Designing a minibinder against an HhH-GPD domain-containing protein

The surface this binder covers on its target, an HhH-GPD domain-containing protein, is a largely hydrophobic patch of helices flanked by loops. The binder is a 63-residue miniprotein that meets it with two helices. All structures and binding outcomes here are computational estimates, and none has been measured.

Target sequence: MASHKYSTYQLLIATLISLRTKDNVTLAAAQRLFAIANTPSEICNLSHKKIEKIIFPSGFYKRKAKTIQQISCILVHQYNGILPSKEALLLNLPGVGRKTATLVLGLGFHIPAICVDTHVHRIANRMGWIKTKKVEDTELELRTLVPKQYWIEINSLLVSFGQQICRPISPLCSHCMFQTTCPKKNVKQYR

Starting binder: MSEEEKEERKKRYYESMREALEFMKEMKRRAKESGDDEDRELYRIAKILLRIFLIIQYKKLLQ

Predicted starting complex, target first:
């Protein structure tokens, strides 16, 4: 993706097209779309059926077309055609999850952040990196510990680790490379 | 912090690093031998997390 040439809005739309889609298909679809319409107002004025044809054969293109139109119309009607730079507002947009919001904030708005969900919060506290109760405090403390180069990717790493090894209930510590050094804070039972 | 406490923390840090690296060798061996995509992905994730963990632990050692 040529993010240097895209507006932050265009980056969001291209990111949505890219989900479960090969890079060359994504690039072609985004180029076709932005050649026809490249602002929230212009895309809001396209029918979702027209957007479907434009972004075909991206994966899940019918669902993506509806989402892209919905987001664009929300921006026009509620945000004066301007993509908000706050995570909470981005997450309220249909089809925008934490990974997409973090990417848009970091690459588009140049606001790098650590996406903190229940996995990140649980694991960081279990490891003894931090001692926090609120997710907001967890992000603040992790900013001081995690090198910036890992801020965007650490969420997906810890989600995968938390799903497979450091599970919410009865974590599989015997399969963890940190088992001998981890203080296992707030862990009652582990396997 | 006393000099003895600092030395003990350094010893624990290097011990944890050695143990984690040995565990990583076994994970790499399993991923290569099984050919299982899940084992390969777990090794990839663990390798990056180990780097992050060691950086965080080293920062705490210097405090």
């Amino acid at each position: 993706m040529a993010s240097h040439k895209y507006s932050t809005y265009q980056l969001l739309i291209a990111t949505l097209i890219s989900l479960r889609t090969k890079d060359n298909v994504t690039l072609a679809a985004a180029q076709r779309l932005f050649a026809i319409a490249n602002t929230p107002s212009e895309i809001c004025n396209l029918s979702h059926k027209k957007i479907e044809k434009i972004i075909f054969p991206s994966g899940f293109y019918k669902r993506k077309a509806k989402t892209i139109q919905q987001i664009s119309c929300i921006l026009v009607h509620q945000y004066n055609g301007i993509l908000p730079s706050k995570e909470a507002l981005l997450l309220n947009l249909p089809g925008v999850g934490r990974k997409t919001a973090t990417l848009v904030l970091g690459l588009g708005f140049h606001i790098p952040a650590i996406c903190v969900d229940t996995h990140v919060h649980r694991i960081a506290n279990r490891m003894g990196w931090i001692k926090t109760k609120k997710v907001e405090d967890t992000e603040l403390e992790l900013r001081t510990l995690v090198p910036k180069q890992y801020w965007i990717e650490i969420n997906s790493l810890l989600v995968s680790f938390g799903q497979q090894i450091c599970r919410p209930i009865s974590p599989l510590c015997s399969h963890c490379m940190f088992q001998t050094t981890c203080p296992k804070k707030n862990v009652k039972q582990y396997r | 912090m006393s000099e003895e406490e600092k030395e003990e923390r350094k010893k624990r840090y290097y011990e944890s690093m050695r143990e984690a690296l040995e565990f990583m060798k076994e994970m790499k061996r399993r991923a290569k031998e099984s050919g299982d995509d899940e084992d390969r992905e777990l090794y990839r994730i663990a390798k990056i997390l180990l780097r992050i963990f060691l950086i965080i632990q080293y920062k705490k050692l210097l405090q």

Below, residues numbered above 63 are the target's and the rest are the binder's. At the start, binder helix 1 lies along the target's H175 to T181 stretch, while helix 2 runs from I165 across L157 and F161 to W129 and L145. Each mutant is made from and compared with the parent, meaning the best design so far.

1. E19→Q + F23→W + L49→F + I56→T is predicted to weaken binding greatly. The model cannot place this mutant reliably, so there are no new contacts to read. In the parent, L49 nestles among L157, L158, F161 and F178, where a phenyl ring may be too bulky, but any of the four substitutions could be responsible.

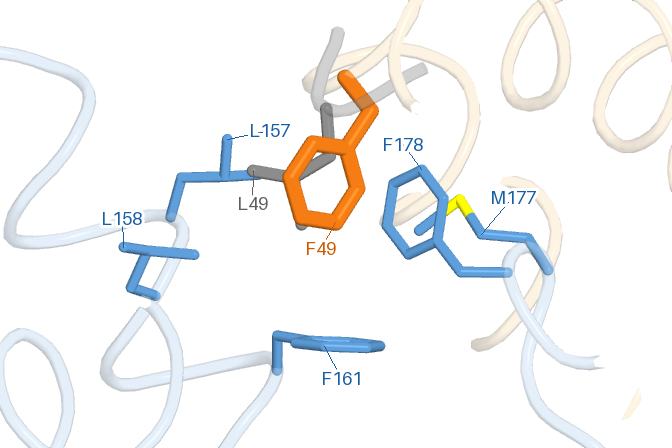
L49→F, with the old side chain in gray, the new one in orange and target residues L157, L158, F161, M177 and F178 in blue. In every panel, a dashed line is a polar contact in that particular model; a bond that most other predictions lack is treated as absent in the text.

2. I45→R + R51→K + F53→M + I55→E gives a poorer predicted binder. R45 stays against L157 and adds hydrogen bonds to S160 and the S156 backbone, while M53 trades M127 for F161. E55 puts a charge against nonpolar P147, and M24 loses M177. These costs may outweigh the new hydrogen bonds.

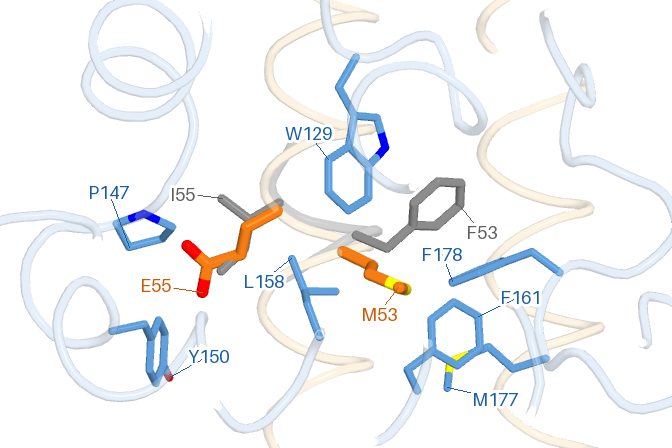
F53→M and I55→E near target residues W129, P147, F161 and F178.

3. S16→D + R51→D + I52→F + F53→M is much less likely to bind, by the model. No dependable bound structure emerges. The parent's I52 rests against Y150 and I154, and F53 against M127, W129 and F178, so reshaping both neighbors at once may unseat helix 2.

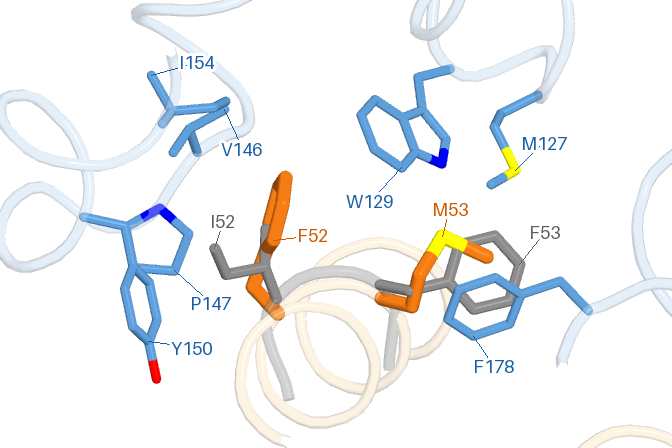
I52→F and F53→M near target residues W129, Y150, I154 and F178.

4. With S16→D + A20→V + F23→N + I55→A, predicted binding is improved. A20 only grazes M177, whereas the larger V20 meets both M177 and F178. N23 gives up the phenyl ring's contacts with H175 and C176 but hydrogen-bonds to T180 and the M177 backbone, a natural role for an amide beside a loop. D16 and A55 keep contact with T181 and P147, respectively. Positions 20 and 23 plausibly drive the gain, though neither is tested alone. All four substitutions carry forward in the new parent.

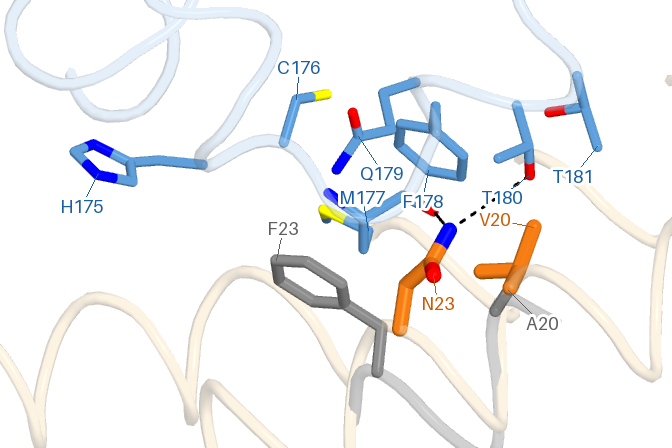
A20→V and F23→N beside target residues H175 through T181.

5. V20→F + E38→M + L42→I + L50→A is predicted to be very harmful. F20 reaches T181 but leaves M177, and N23 loses its hydrogen bond to T180, suggesting that the ring displaces helix 1. I42, branched closer to the backbone than leucine, also draws away from Q164 and I165.

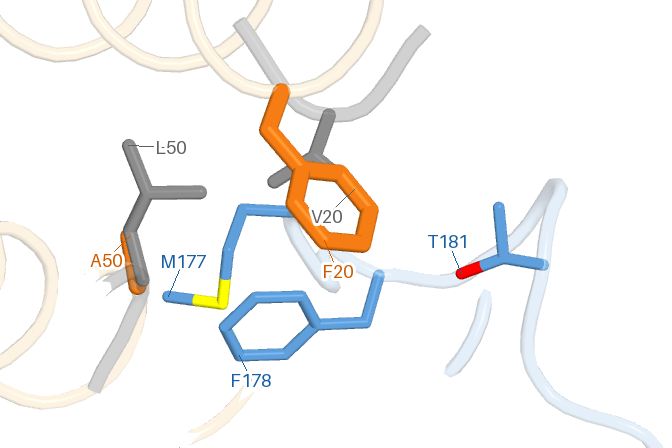
V20→F and L50→A with target residues M177, F178 and T181.

6. E19→R + V20→Y + R30→K + K60→R reduces predicted binding. Y20 makes a hydrogen bond to T181 but, like F20, gives up M177. T180 loses its bonds to both positions 19 and 23. Since R60 preserves the lysine's contacts with W129, the trouble probably lies in helix 1.

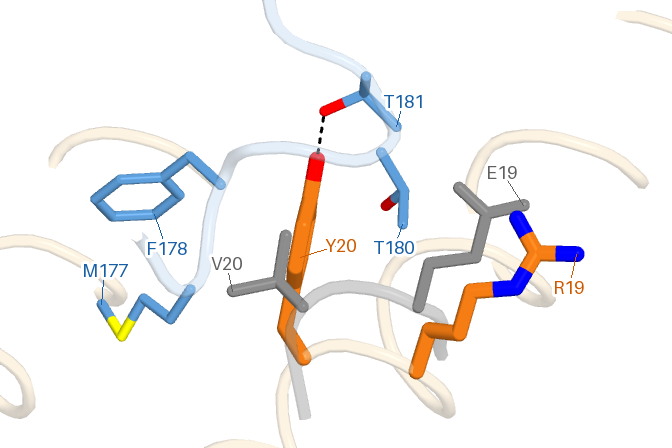
E19→R and V20→Y with target residues M177, F178, T180 and T181.

7. E38→Y + F53→M is a poorer predicted binder. Y38 makes fuller contact with Q164, and M53 exchanges M127 for W129. Meanwhile, helix 1 loses the D16–T181 and V20–M177 contacts and the N23–T180 hydrogen bond. Substitutions on one helix seem able to loosen the other.

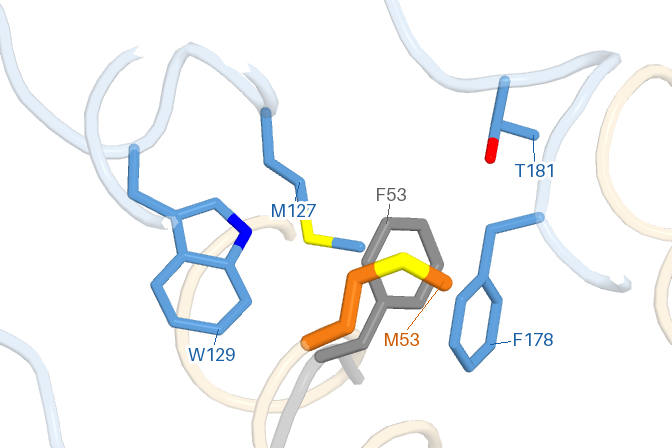
F53→M among target residues M127, W129, F178 and T181.

8. E38→Q + I45→L is predicted to weaken binding sharply. Position 38 has little contact to lose, but L45 moves from L157 to S160 and F161, and L49 comes off L158. Leucine and isoleucine are the same size, so the different branching may be disturbing the hydrophobic center.

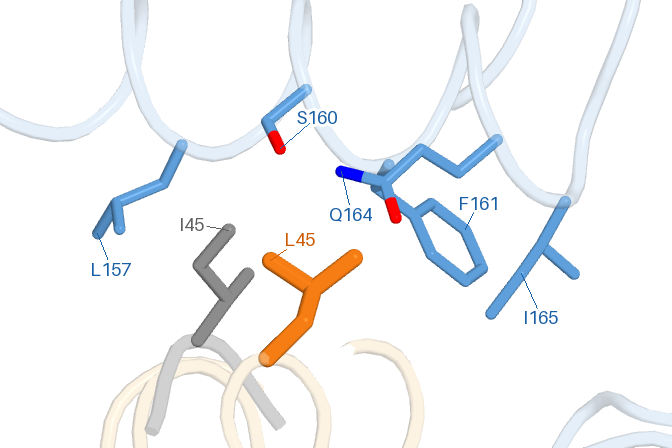
I45→L near target residues L157, S160 and F161.

9. E38→G + I45→V + I48→P + I56→V is less likely to bind, by the model. Both valines keep their old partners and gain a neighbor, but P48 loses Y150 and L49 loses F178. Proline removes a backbone hydrogen bond within the helix, which makes it a reasonable suspect.

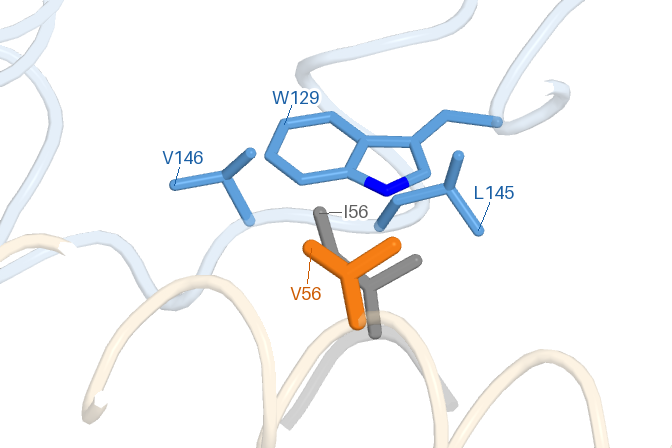
I56→V beside target residues W129, L145 and V146.

10. For A46→I + Q57→V, predicted binding is greatly reduced. A46 touches only M177, while I46 also reaches F161 and F178. The M24–M177 and L42–Q164 contacts disappear, along with the N23–T180 bond, as though the extra bulk props the interface open. Position 57 gives up only a faint contact with W129.

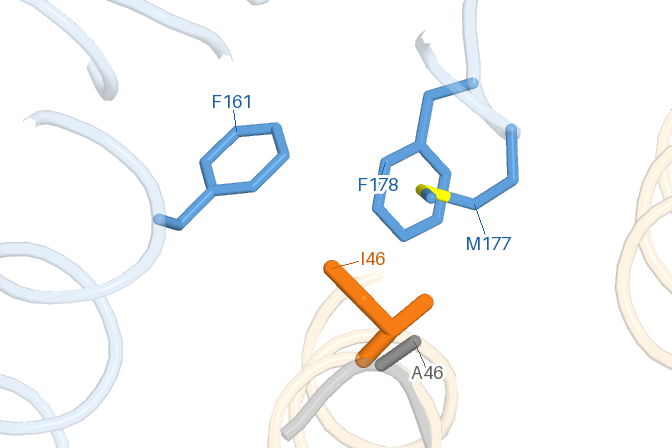
A46→I with target residues F161, M177 and F178.

11. E38→R + I45→L makes a much poorer predicted binder. R38 brings its positive charge close to the target's R167. L45 keeps L157 this time, yet L49 again loses L158, and I48 loses Y150. The parallel with mutant 8 casts suspicion on L45, although both mutants also remove E38.

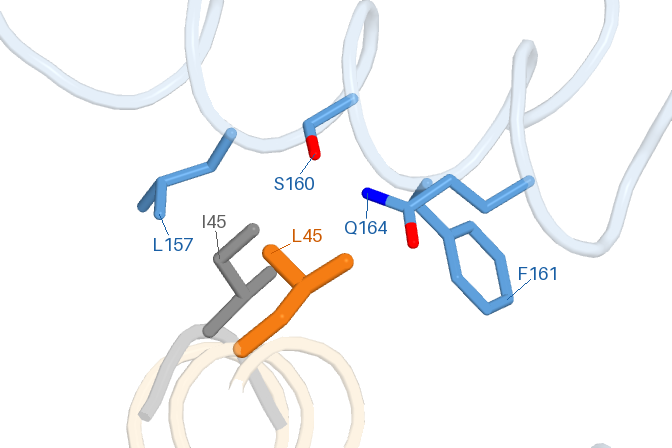
I45→L beside target residues L157, S160, F161 and Q164.

12. E19→Q + N23→I + M24→L + I56→Y is far less likely to bind, by the model, which finds no convincing placement for it. Isoleucine cannot make the side-chain hydrogen bonds of N23, and tyrosine may crowd the space I56 occupies beside W129 and L145. Both explanations are conjecture.

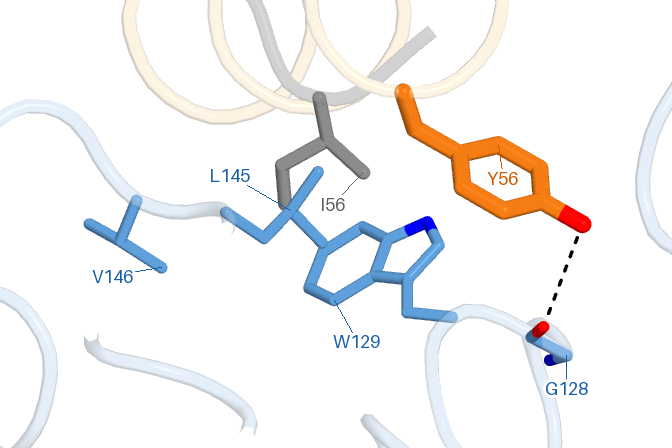
I56→Y near target residues G128, W129, L145 and V146.

13. M27→H + L42→I + A55→G + Q57→I is predicted to be strongly harmful. H27 gains a hydrogen bond to the H175 backbone, but I42 again retreats from Q164 and I165, and G55 has no side chain to offer P147. The V20–M177, N23–T180 and I45–L157 interactions also go, apparently more than the new bond can repay.

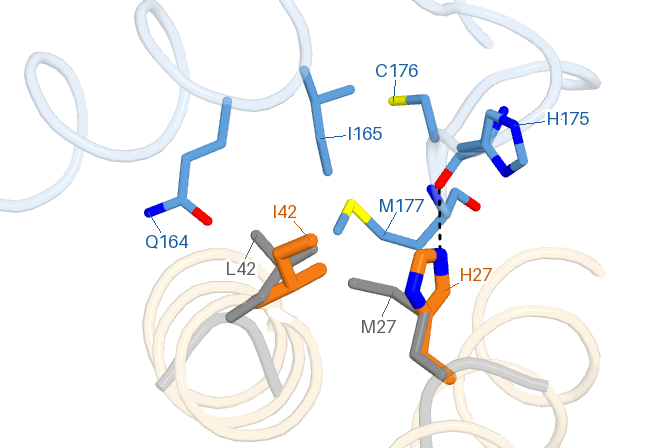
M27→H and L42→I with target residues Q164, I165, H175 and M177.

14. L42→A + L50→N + I52→M + Q57→R cuts predicted binding substantially. A42 is too short to reach Q164 or I165, and N50 sets a polar amide against M177, while M52 retains Y150 and I154. The same interactions at positions 20, 23 and 45 vanish as in mutant 13, hinting that L42 helps seat the binder.

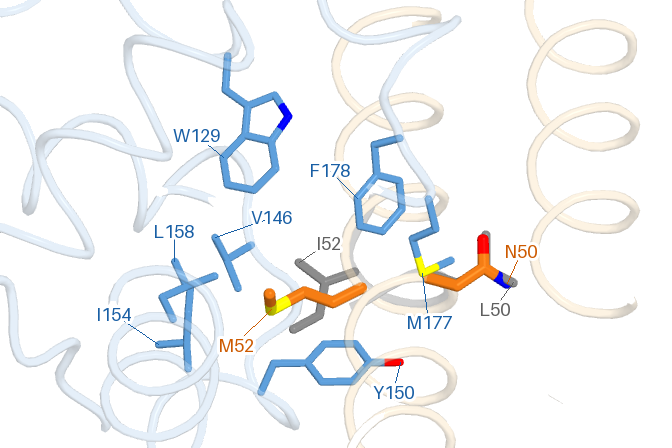
L50→N and I52→M with target residues Y150, I154, M177 and F178.

15. M24→K + E38→Q + R51→H + I56→L is predicted to weaken binding severely. New hydrogen bonds join Q38 to Q164, H51 to Y150 and E41 to S160, and L56 keeps its partners. However, charged K24 scarcely reaches M177, and V20–M177, N23–T180 and I45–L157 are lost. Polar gains at the rim seem a poor trade for covering M177.

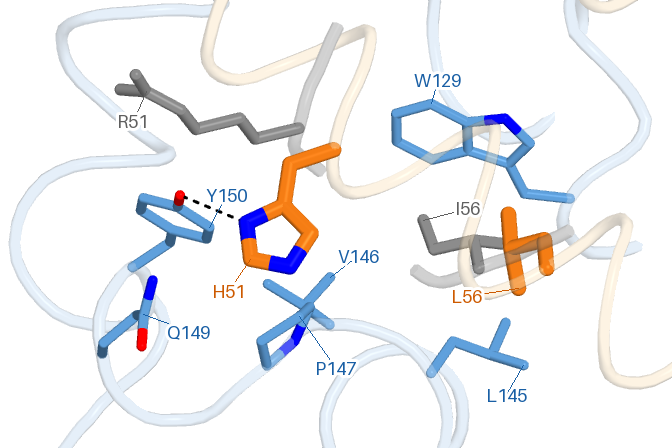
R51→H and I56→L near target residues W129, L145 and Y150.

16. D37→P + F53→N is predicted to strengthen binding. N53 gives up M127, stays against F178 and hydrogen-bonds to W129, a residue that offers polar atoms as well as a hydrophobic ring. I52 also gains contact with W129, and E19 with T181. P37 has no lasting target contact but might stabilize the start of helix 2, so the credit cannot be divided. This mutant becomes the parent.

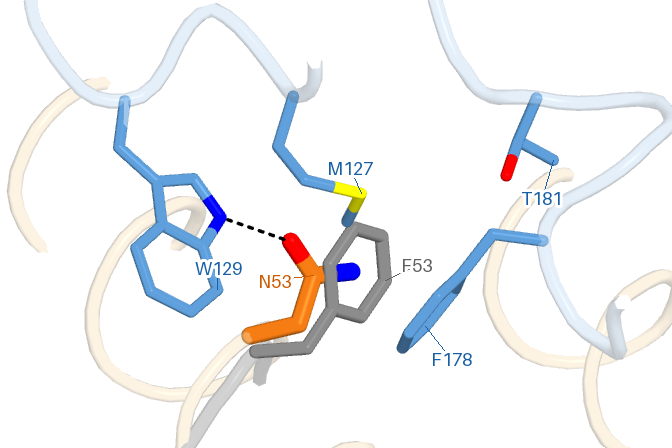
F53→N among target residues M127, W129, F178 and T181.

17. With L50→I + K59→G, predicted binding is reduced. I50 fits more closely against M177 and F178, but G59 forfeits the lysine's contact with L145 and its hydrogen bond to the T144 backbone. Neighboring K60 lets go of W129 too, suggesting that glycine frays the end of the helix.

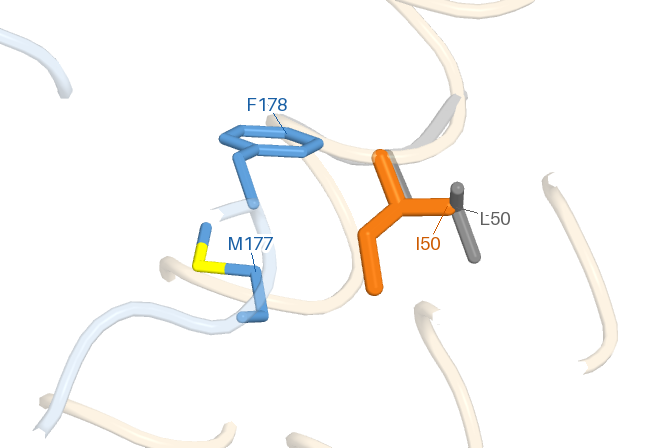
L50→I beside target residues M177 and F178.

18. I45→V + A46→G is predicted to be harmless, leaving binding about the same. V45 still meets L157, G46 only brushes M177, and L42 regains Q164. Slightly smaller side chains appear to be tolerated here, but with no clear gain the parent is kept.

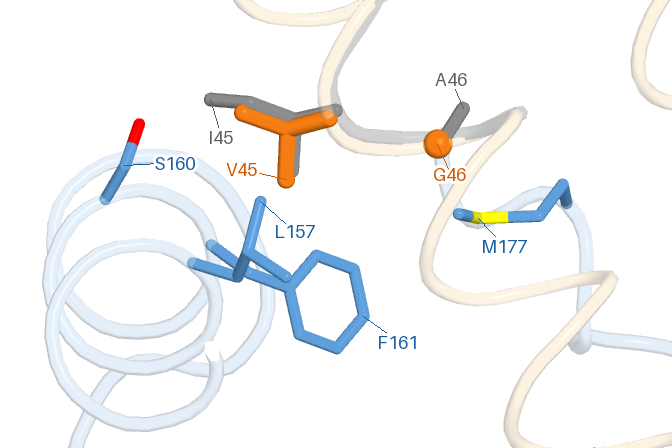
I45→V and A46→G with target residues L157, S160, F161 and M177.

The best predicted binder overall is mutant 16, which carries S16→D + A20→V + F23→N + D37→P + F53→N + I55→A relative to the start and has a confidently modelled interface.

Final binder: MSEEEKEERKKRYYEDMREVLENMKEMKRRAKESGDPEDRELYRIAKILLRINLAIQYKKLLQ

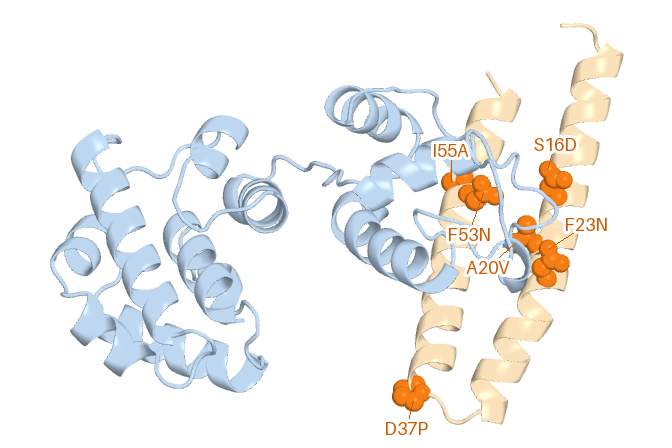
The whole final complex, with the target in pale blue, the binder in pale orange and side chains that differ from the start as orange spheres.

Against this target, the predictions favor an aliphatic center on binder helix 2: leucine at 42 against I165, isoleucine or valine at 45 against L157, and alanine or glycine at 46. I48, L49, I52 and I56 continue that strip over Y150, I154, L158, F161, F178 and W129. On helix 1, V20, M24 and M27 cover the target's M177.

Around that center, they favor polar side chains that hydrogen-bond to the target's loops: E19 and N23 at T180 and the M177 backbone, N53 and K60 at W129, and K59 at the T144 backbone.

They disfavor aromatics at 20, a charge at 24, isoleucine or alanine at 42, leucine at 45, bulk at 46, and helix breakers at 48 or 59. Every mutant combines substitutions, so these preferences are inferences. More broadly, an added contact tends not to improve predicted binding when it costs the binder its hold on L157, L158, M177 or T180.